Mutating a nanobody against a Nitrospira anti-sigma factor antagonist

The starting design is a 125-residue nanobody that meets its target, an anti-sigma factor antagonist from Nitrospira, mainly through its CDR3 loop. All structures here are computed, and any effect on binding is a prediction rather than a measurement. Residues are numbered sequentially along each chain, not by an antibody scheme.

Target: MLTVEASPDGTTLTFKPVGRFDGKIYQEFQDAYQRSAEPTSHYMVDFGRIDYIDSSGLGMLLKLRERAGGSKTRVHLANCSSEIKKILRIANFHSLFTVA

Starting design: QVQLQESGGGLVQPGGSLRLSCAASGLTFDDYSMGWFRQAPGKEREFVAMINFVGGITDYADSVKGRFTISRDNGKNTVYLQMDSLKPEDTAVYYCAASKYVLNGRNLYNFFDSWGQGTQVTVSS

Predicted complex (target, then binder):
């Protein structure tokens, strides 16, 4: 299950996946961000319901960043658990994304 | 394959009412968000109403709030649009649409992946 949320001003598109952020969700997640008519000003990925991420998951985030124009300020990773933050830090993703 | 069939359109006088139905097949209806869109001649298709499959959350275009009501019957795989206090500017082809996503917000037209053929609604004296 993937929730897609548009901000009231239309500048932010938020994706809210559930469970594992791995190769099984890959096609659903890619299809979702490709459906935006143009890259929005900002993307958010809400990890509040995510308990696992692997190399496929990290790759999906890199592809979203590429679609957003390659800026750290255009893709926000929100509600990350301490374990997810640790994985992101090891992969040096805090230099590529805004992490909360 | 998902199929959506609208019905209930027709000619009605200003101030009148119509109820549109959309029968869905080829999907697990309970797992789909449903929406109504409309398109007047020479205009772009516009959002009318949406109902999510999680929590029954609804949203409406400002131009129809208080006059139109979306509902769904999961036992019949059908979504409805009750249209009251109809105005000439409501004249359009009305389309039923389905999305596999939980949707929140407007301007999510691109996230509907299945569409019906449309039913004409004409509001005229």
């Amino acid at each position: 299950m993937l929730t897609v949320e548009a901000s009231p001003d239309g500048t932010t598109l938020t994706f809210k996946p559930v469970g594992r952020f791995d190769g099984k969700i890959y096609q659903e997640f890619q299809d979702a961000y490709q459906r935006s008519a143009e890259p929005t000003s900002h993307y958010m990925v809400d990890f509040g319901r995510i308990d696992y991420i692997d190399s496929s998951g990290l790759g999906m985030l890199l592809k979203l960043r590429e679609r957003a124009g390659g800026s750290k300020t255009r893709v926000h990773l929100a509600n990350c658990s301490s374990e997810i933050k640790k994985i992101l830090r090891i992969a040096n993703f805090h230099s590529l994304f805004t992490v909360a | 394959q998902v199929q959506l069939q609208e019905s209930g359109g027709g000619l009605v006088q200003p101030g009148g009412s119509l109820r549109l139905s959309c029968a869905a097949s080829g999907l697990t209806f309970d797992d789909y968000s449903m929406g109504w869109f409309r398109q007047a001649p020479g205009k772009e298709r516009e959002f009318v109403a949406m109902i999510n499959f999680v929590g029954g959350i609804t949203d409406y275009a400002d131009s129809v709030k208080g006059r139109f009501t979306i509902s769904r019957d999961n036992g019949k795989n059908t979504v409805y649009l009750q249209m009251d206090s109809l105005k000439p500017e409501d004249t359009a082809v009305y389309y039923c649409a389905a999305s596999k996503y939980v949707l929140n917000g407007r301007n999510l037209y691109n996230f509907f992946d299945s569409w019906g053929q449309g039913t004409q609604v004409t509001v005229s004296s």

The nanobody's V102 and N104 form backbone hydrogen bonds with target L2, V4 and A6, pairing with that strand as in a β-sheet. Its Y101 and F111 lie between the strand and a target helix carrying A32 and R35, while its K100, N110 and D113 gather near R35. Every mutation below is made in the nanobody, on the best design so far, called the parent.

The first design, N104K with D113S, is predicted to improve binding. K104 keeps the backbone pairing and turns a hydrogen bond with target E5 into a salt bridge. S113 gives up a salt bridge with target R35, and Y101 also loses contact with that arginine. The new charge pair may outweigh these losses, though neither mutation is tested alone. This design becomes the parent.

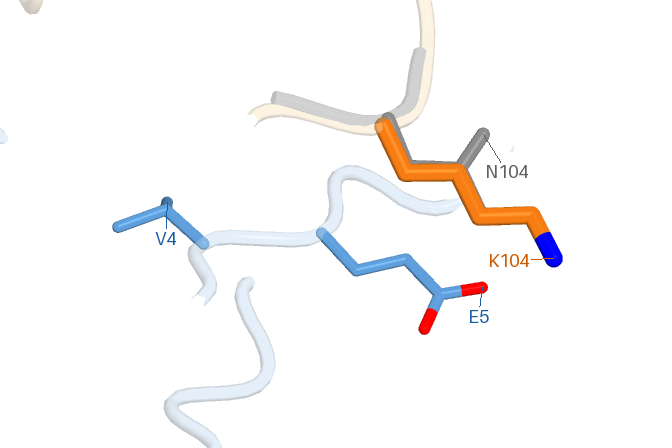
N104K beside target V4 and E5, with the old side chain gray, the new one orange and target residues blue. Throughout, dashed lines are the polar contacts of just the one model drawn; the discussion ignores those that don't recur across predictions.

K104R with F111V is expected to hurt badly, and the nanobody has no reliable placement. Arginine keeps the charge facing target E5, so suspicion falls more on valine, which may be too short to span target V4, L13, A32 and R35 as F111 does. The parent stays.

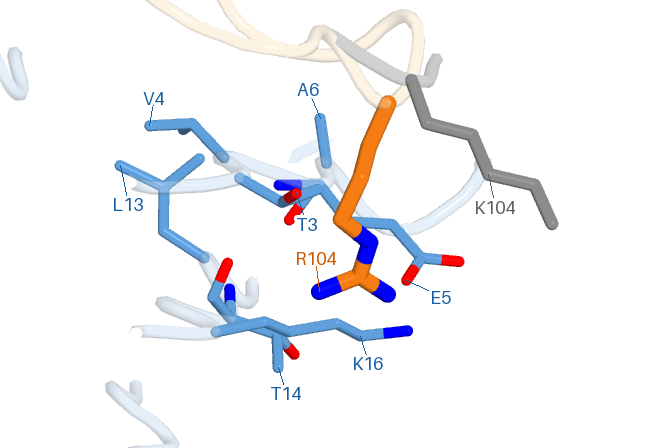
K104R overlaid on the parent's pose, near target V4, E5 and A6.

Combining L103E, N110E and F111I is predicted to diminish binding sharply, leaving the binding mode uncertain. L103 only grazes target V4, but N110 hydrogen-bonds with R35 and F111 fills a largely nonpolar site. A longer chain at 110 or the missing ring at 111 could each be responsible.

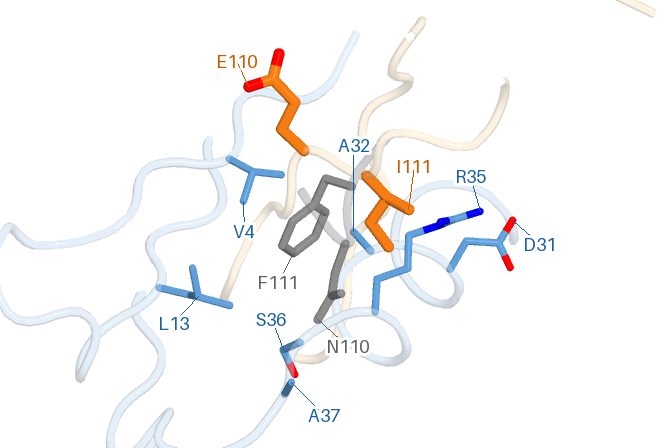
F111I and N110E overlaid on the parent's pose, near target V4, A32 and R35.

The design with L103Y and G105V is expected to be a much weaker binder, with no dependable complex. The original residues only brush target V4 and A6, so lost contacts explain little. Glycine may permit a loop conformation that branched valine resists.

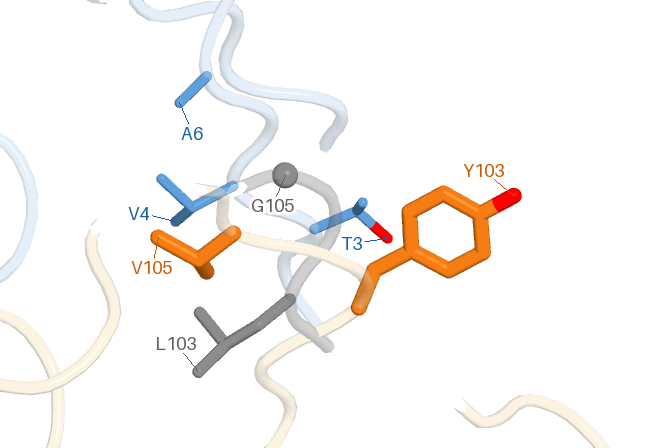
L103Y and G105V overlaid on the parent's pose, beside target T3, V4 and A6.

Y101W, F111L and F112G together are predicted to impair binding severely, and no clear arrangement emerges. In the parent, Y101 contacts target L2, V4 and A32 and hydrogen-bonds to the backbone of E28 and A32. Tryptophan changes that ring's size and polar group, while the other mutations strip the rings from F111 and the more peripheral F112.

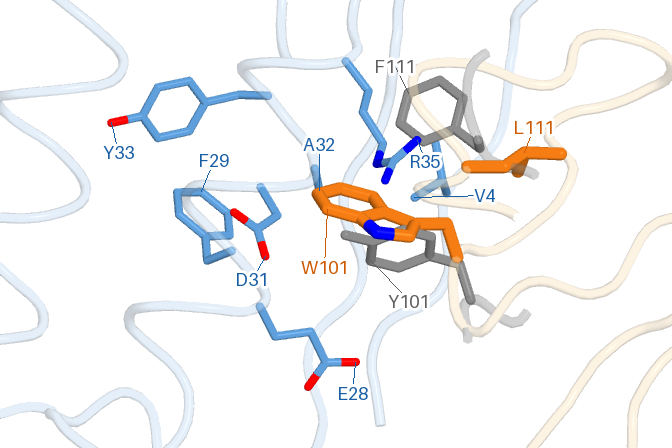
Y101W and F111L overlaid on the parent's pose, near target V4, E28, A32 and R35.

Y101S with N110I is also expected to hurt greatly, leaving the nanobody's position unresolved. Serine keeps a hydroxyl but probably cannot reach the helix as tyrosine does. Isoleucine lacks the amide with which N110 bonds to the backbone of target R35.

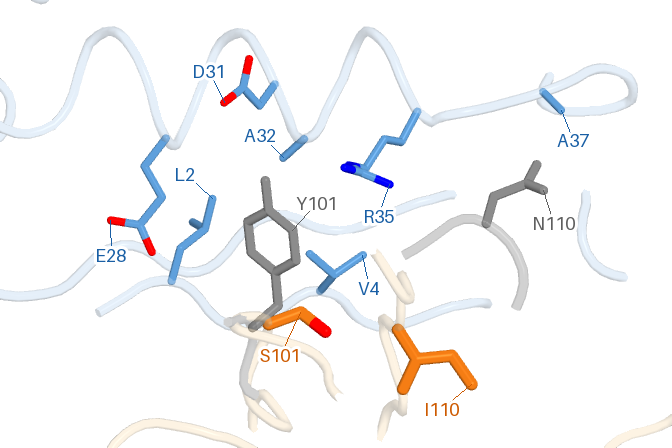
Y101S and N110I overlaid on the parent's pose, near target L2, V4, A32 and R35.

The combination of D30S, F111Y and F112Y is predicted to boost binding. Y111 loses contact with target L13, but remains against V4, A32 and R35 and gains hydrogen bonds to the backbone of A32 and S36. Its hydroxyl is the likeliest source of the gain, since position 30 in CDR1 has no lasting target contact and 112 still only skims R35. All three mutations pass into the new parent.

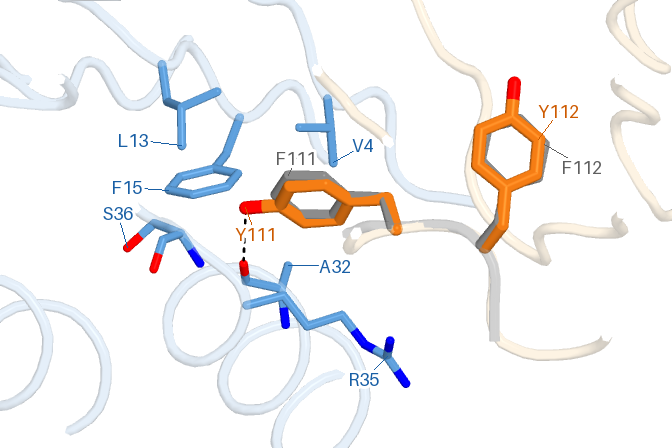
F111Y and F112Y with target V4, L13, A32, R35 and S36.

L108W with N110E is expected to give a far weaker binder, and its placement is unreliable. L108 rests against target A6, where tryptophan may be too bulky. Glutamate might seem a natural partner for R35, but it cannot donate a side-chain hydrogen bond to the backbone as asparagine can.

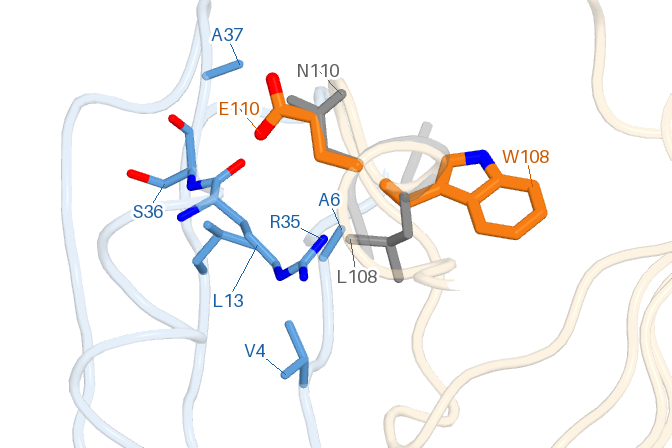
L108W and N110E overlaid on the parent's pose, near target A6 and R35.

Pairing L103Y with K104F is predicted to impair binding heavily, with no well-defined complex. Two aromatic rings now occupy the segment that pairs with the target strand, and phenylalanine offers no polar partner to E5. Crowding or that mismatch may be the cause.

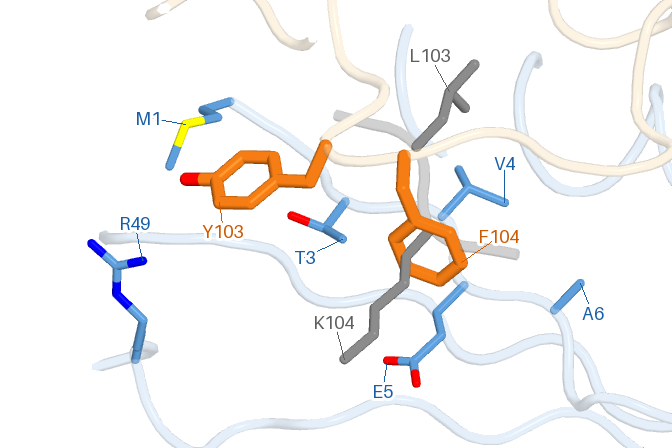
K104F and L103Y overlaid on the parent's pose, along target T3, V4, E5 and A6.

Y101T with Y111F is predicted to diminish binding greatly. The nanobody shifts, and V102 loses its backbone bond with target L2. T101 touches only V4, giving up L2, A32 and the hydrogen bonds to E28, D31 and A32. F111 regains L13 but loses its bonds to the target backbone. Earlier parents accommodate F111, so the missing ring at 101 is probably the larger problem.

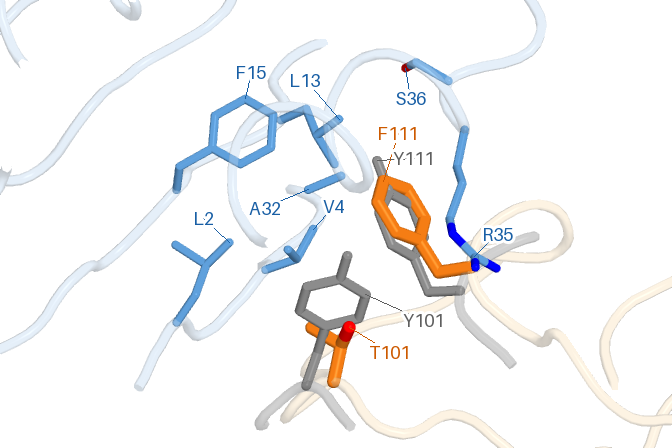
Y111F and Y101T with target L2, V4, A32 and R35.

F53Y, N110D and Y111W are expected to hurt considerably, and the model finds no convincing fit. In the parent, F53 of CDR2 touches target M1. Aspartate preserves the size of N110 but removes its side-chain donor, and tryptophan may not fit where Y111 bonds to A32 and S36.

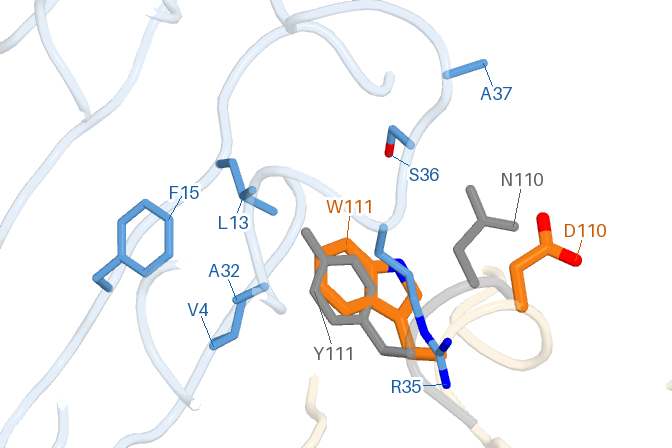
Y111W and N110D with target V4, A32, R35 and S36.

A design carrying F53S and L108V is predicted to bind much more weakly. S53 scarcely reaches target M1, and V108 only brushes V4 and A6. Both side chains are smaller, which suggests that nonpolar contact at the edges of the interface matters.

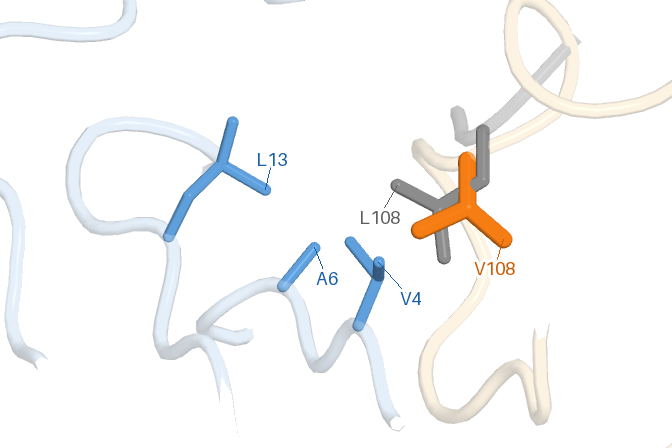
L108V beside target V4, A6 and L13.

F53Y with I57T, both in CDR2, is expected to help. Y53 touches target M1 more lightly than phenylalanine does, and position 57 has no consistent target contact before or after, so the contacts do not explain the gain. This design becomes the parent, and suggests that F53Y is not what harms the earlier design with N110D and Y111W.

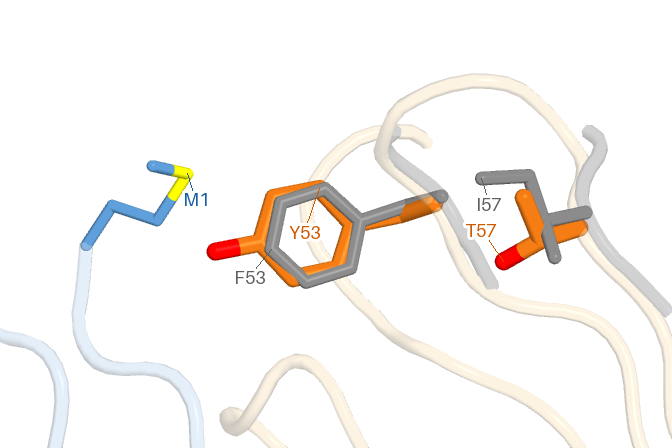
F53Y and I57T, with target M1.

L108T with Y111H is predicted to impair binding strongly, leaving no trustworthy orientation. Threonine offers less nonpolar surface to target A6. Histidine is aromatic, but probably too short to reproduce tyrosine's bonds to A32 and S36.

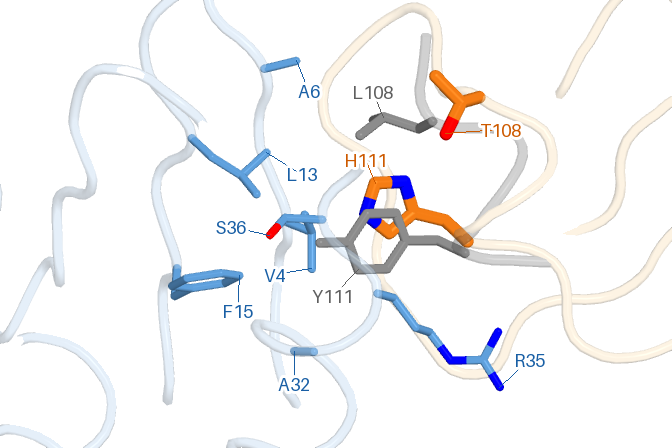
Y111H and L108T overlaid on the parent's pose, near target A6, A32 and S36.

The Y101H and Y111E design is expected to be a far weaker binder, and it settles into no clear position. Both tyrosines between the target's strand and helix are gone. Burying a carboxylate near V4 and A32 is probably costly, even with R35 close by.

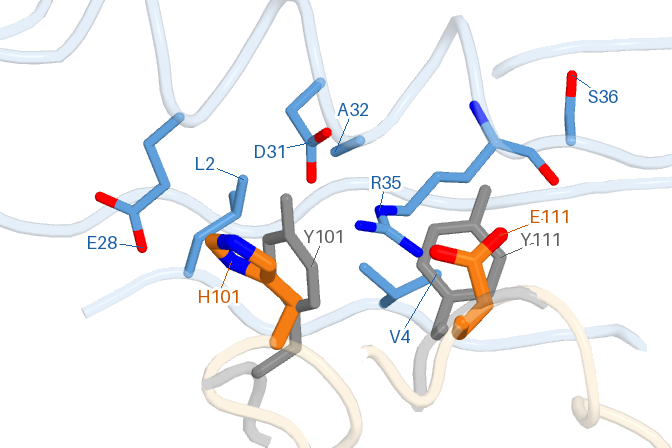
Y101H and Y111E overlaid on the parent's pose, near target V4, D31, A32 and R35.

N110I with S113W is predicted to diminish binding steeply, with the complex poorly defined. Isoleucine again removes the amide facing target R35, while tryptophan adds bulk where serine makes only glancing contact with that arginine.

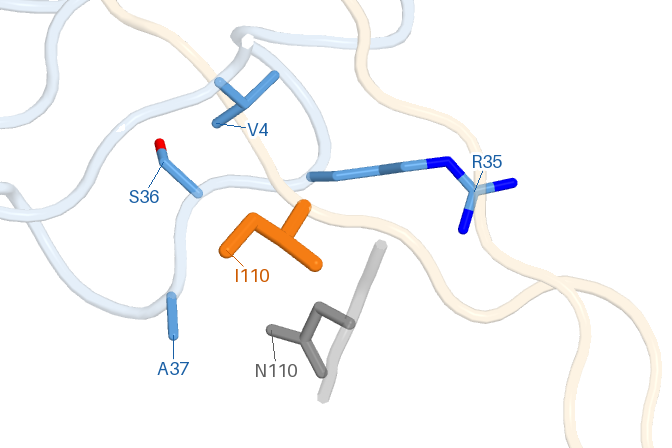
N110I overlaid on the parent's pose, near target R35, S36 and A37.

V102K with N110T is expected to hurt severely, and the binding mode is again uncertain. V102 lies against target M1 and T3, and its branched side chain favors the strand shape needed to pair with L2 and V4. Lysine is less suited to this role, and threonine may be too short to stand in for N110.

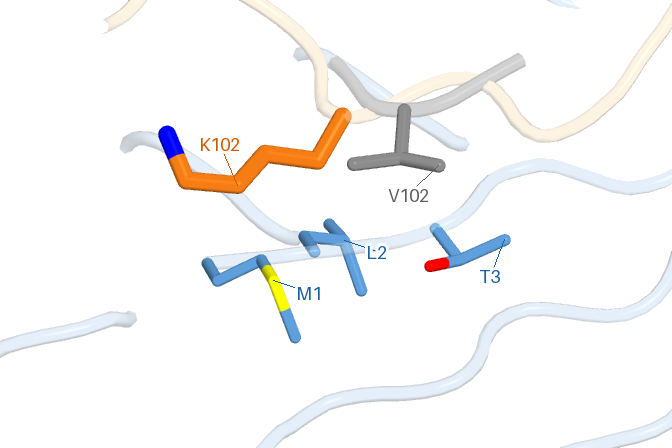
V102K overlaid on the parent's pose, beside target M1, L2 and T3.

V54M, L103W and L108W together are predicted to impair binding greatly, yielding no reliable structure for the complex. Each enlarges a side chain near the start of the target chain, by M1, V4 and A6 respectively, so crowding is a plausible cause.

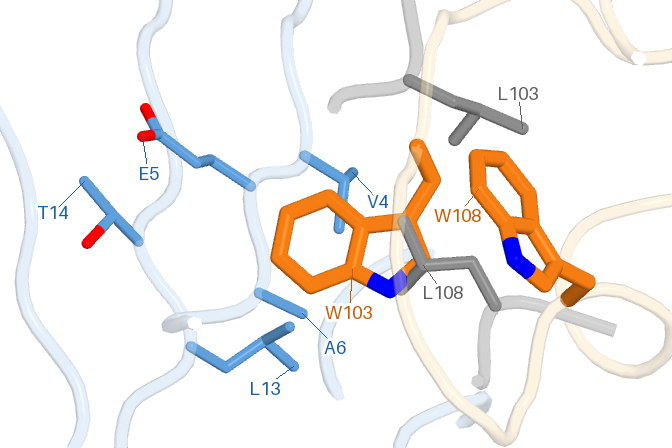
L103W and L108W overlaid on the parent's pose, near target V4, A6 and L13.

K104N, Y109G and Y111F are expected to make a much weaker binder. N104 keeps the strand pairing and hydrogen-bonds to target E5, while F111 regains L13 but loses the bonds to A32 and S36. Both restore starting residues. Position 109 has no stable target contact either way, though glycine may loosen the loop. The parent stays.

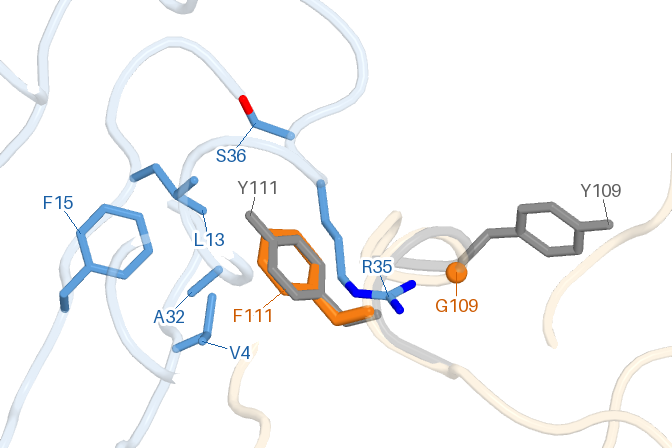
Y111F and Y109G with target V4, L13, A32 and S36.

The best design overall is the one that adds F53Y and I57T. It carries D30S, F53Y, I57T, N104K, F111Y, F112Y and D113S, has a confidently modelled interface, and is predicted to bind far better than the starting design.

Final design: QVQLQESGGGLVQPGGSLRLSCAASGLTFSDYSMGWFRQAPGKEREFVAMINYVGGTTDYADSVKGRFTISRDNGKNTVYLQMDSLKPEDTAVYYCAASKYVLKGRNLYNYYSSWGQGTQVTVSS

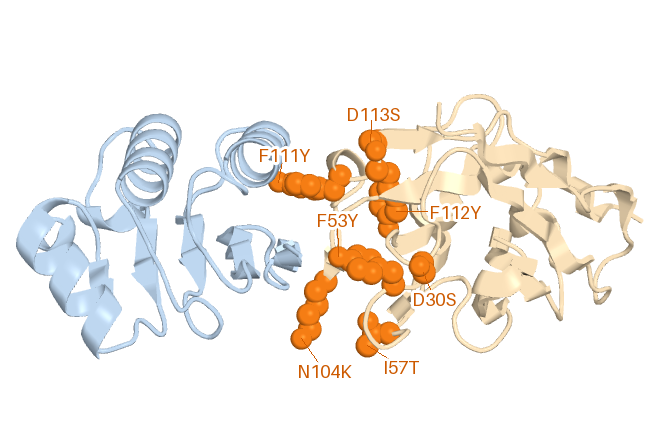
The final complex, with the target pale blue, the nanobody pale orange and the side chains that differ from the start as orange spheres.

Because the mutations come in groups, the preferences at single positions remain inferences. The predictions favor a CDR3 that pairs with the target strand from L2 to A6, with valine at nanobody position 102 and lysine at 104, facing E5. They favor tyrosines at 101 and 111, whose rings cover target V4 and A32 while their hydroxyls can reach the backbone in and just beyond the helix. Asparagine at 110 suits target R35, and medium-sized nonpolar residues at 54 and 108 cover M1 and A6. The changes to avoid are small or charged replacements for the two tyrosines, loss of the amide at 110 even for an acid, a smaller residue at 108, and added bulk at 103, 105 or 108 along the strand.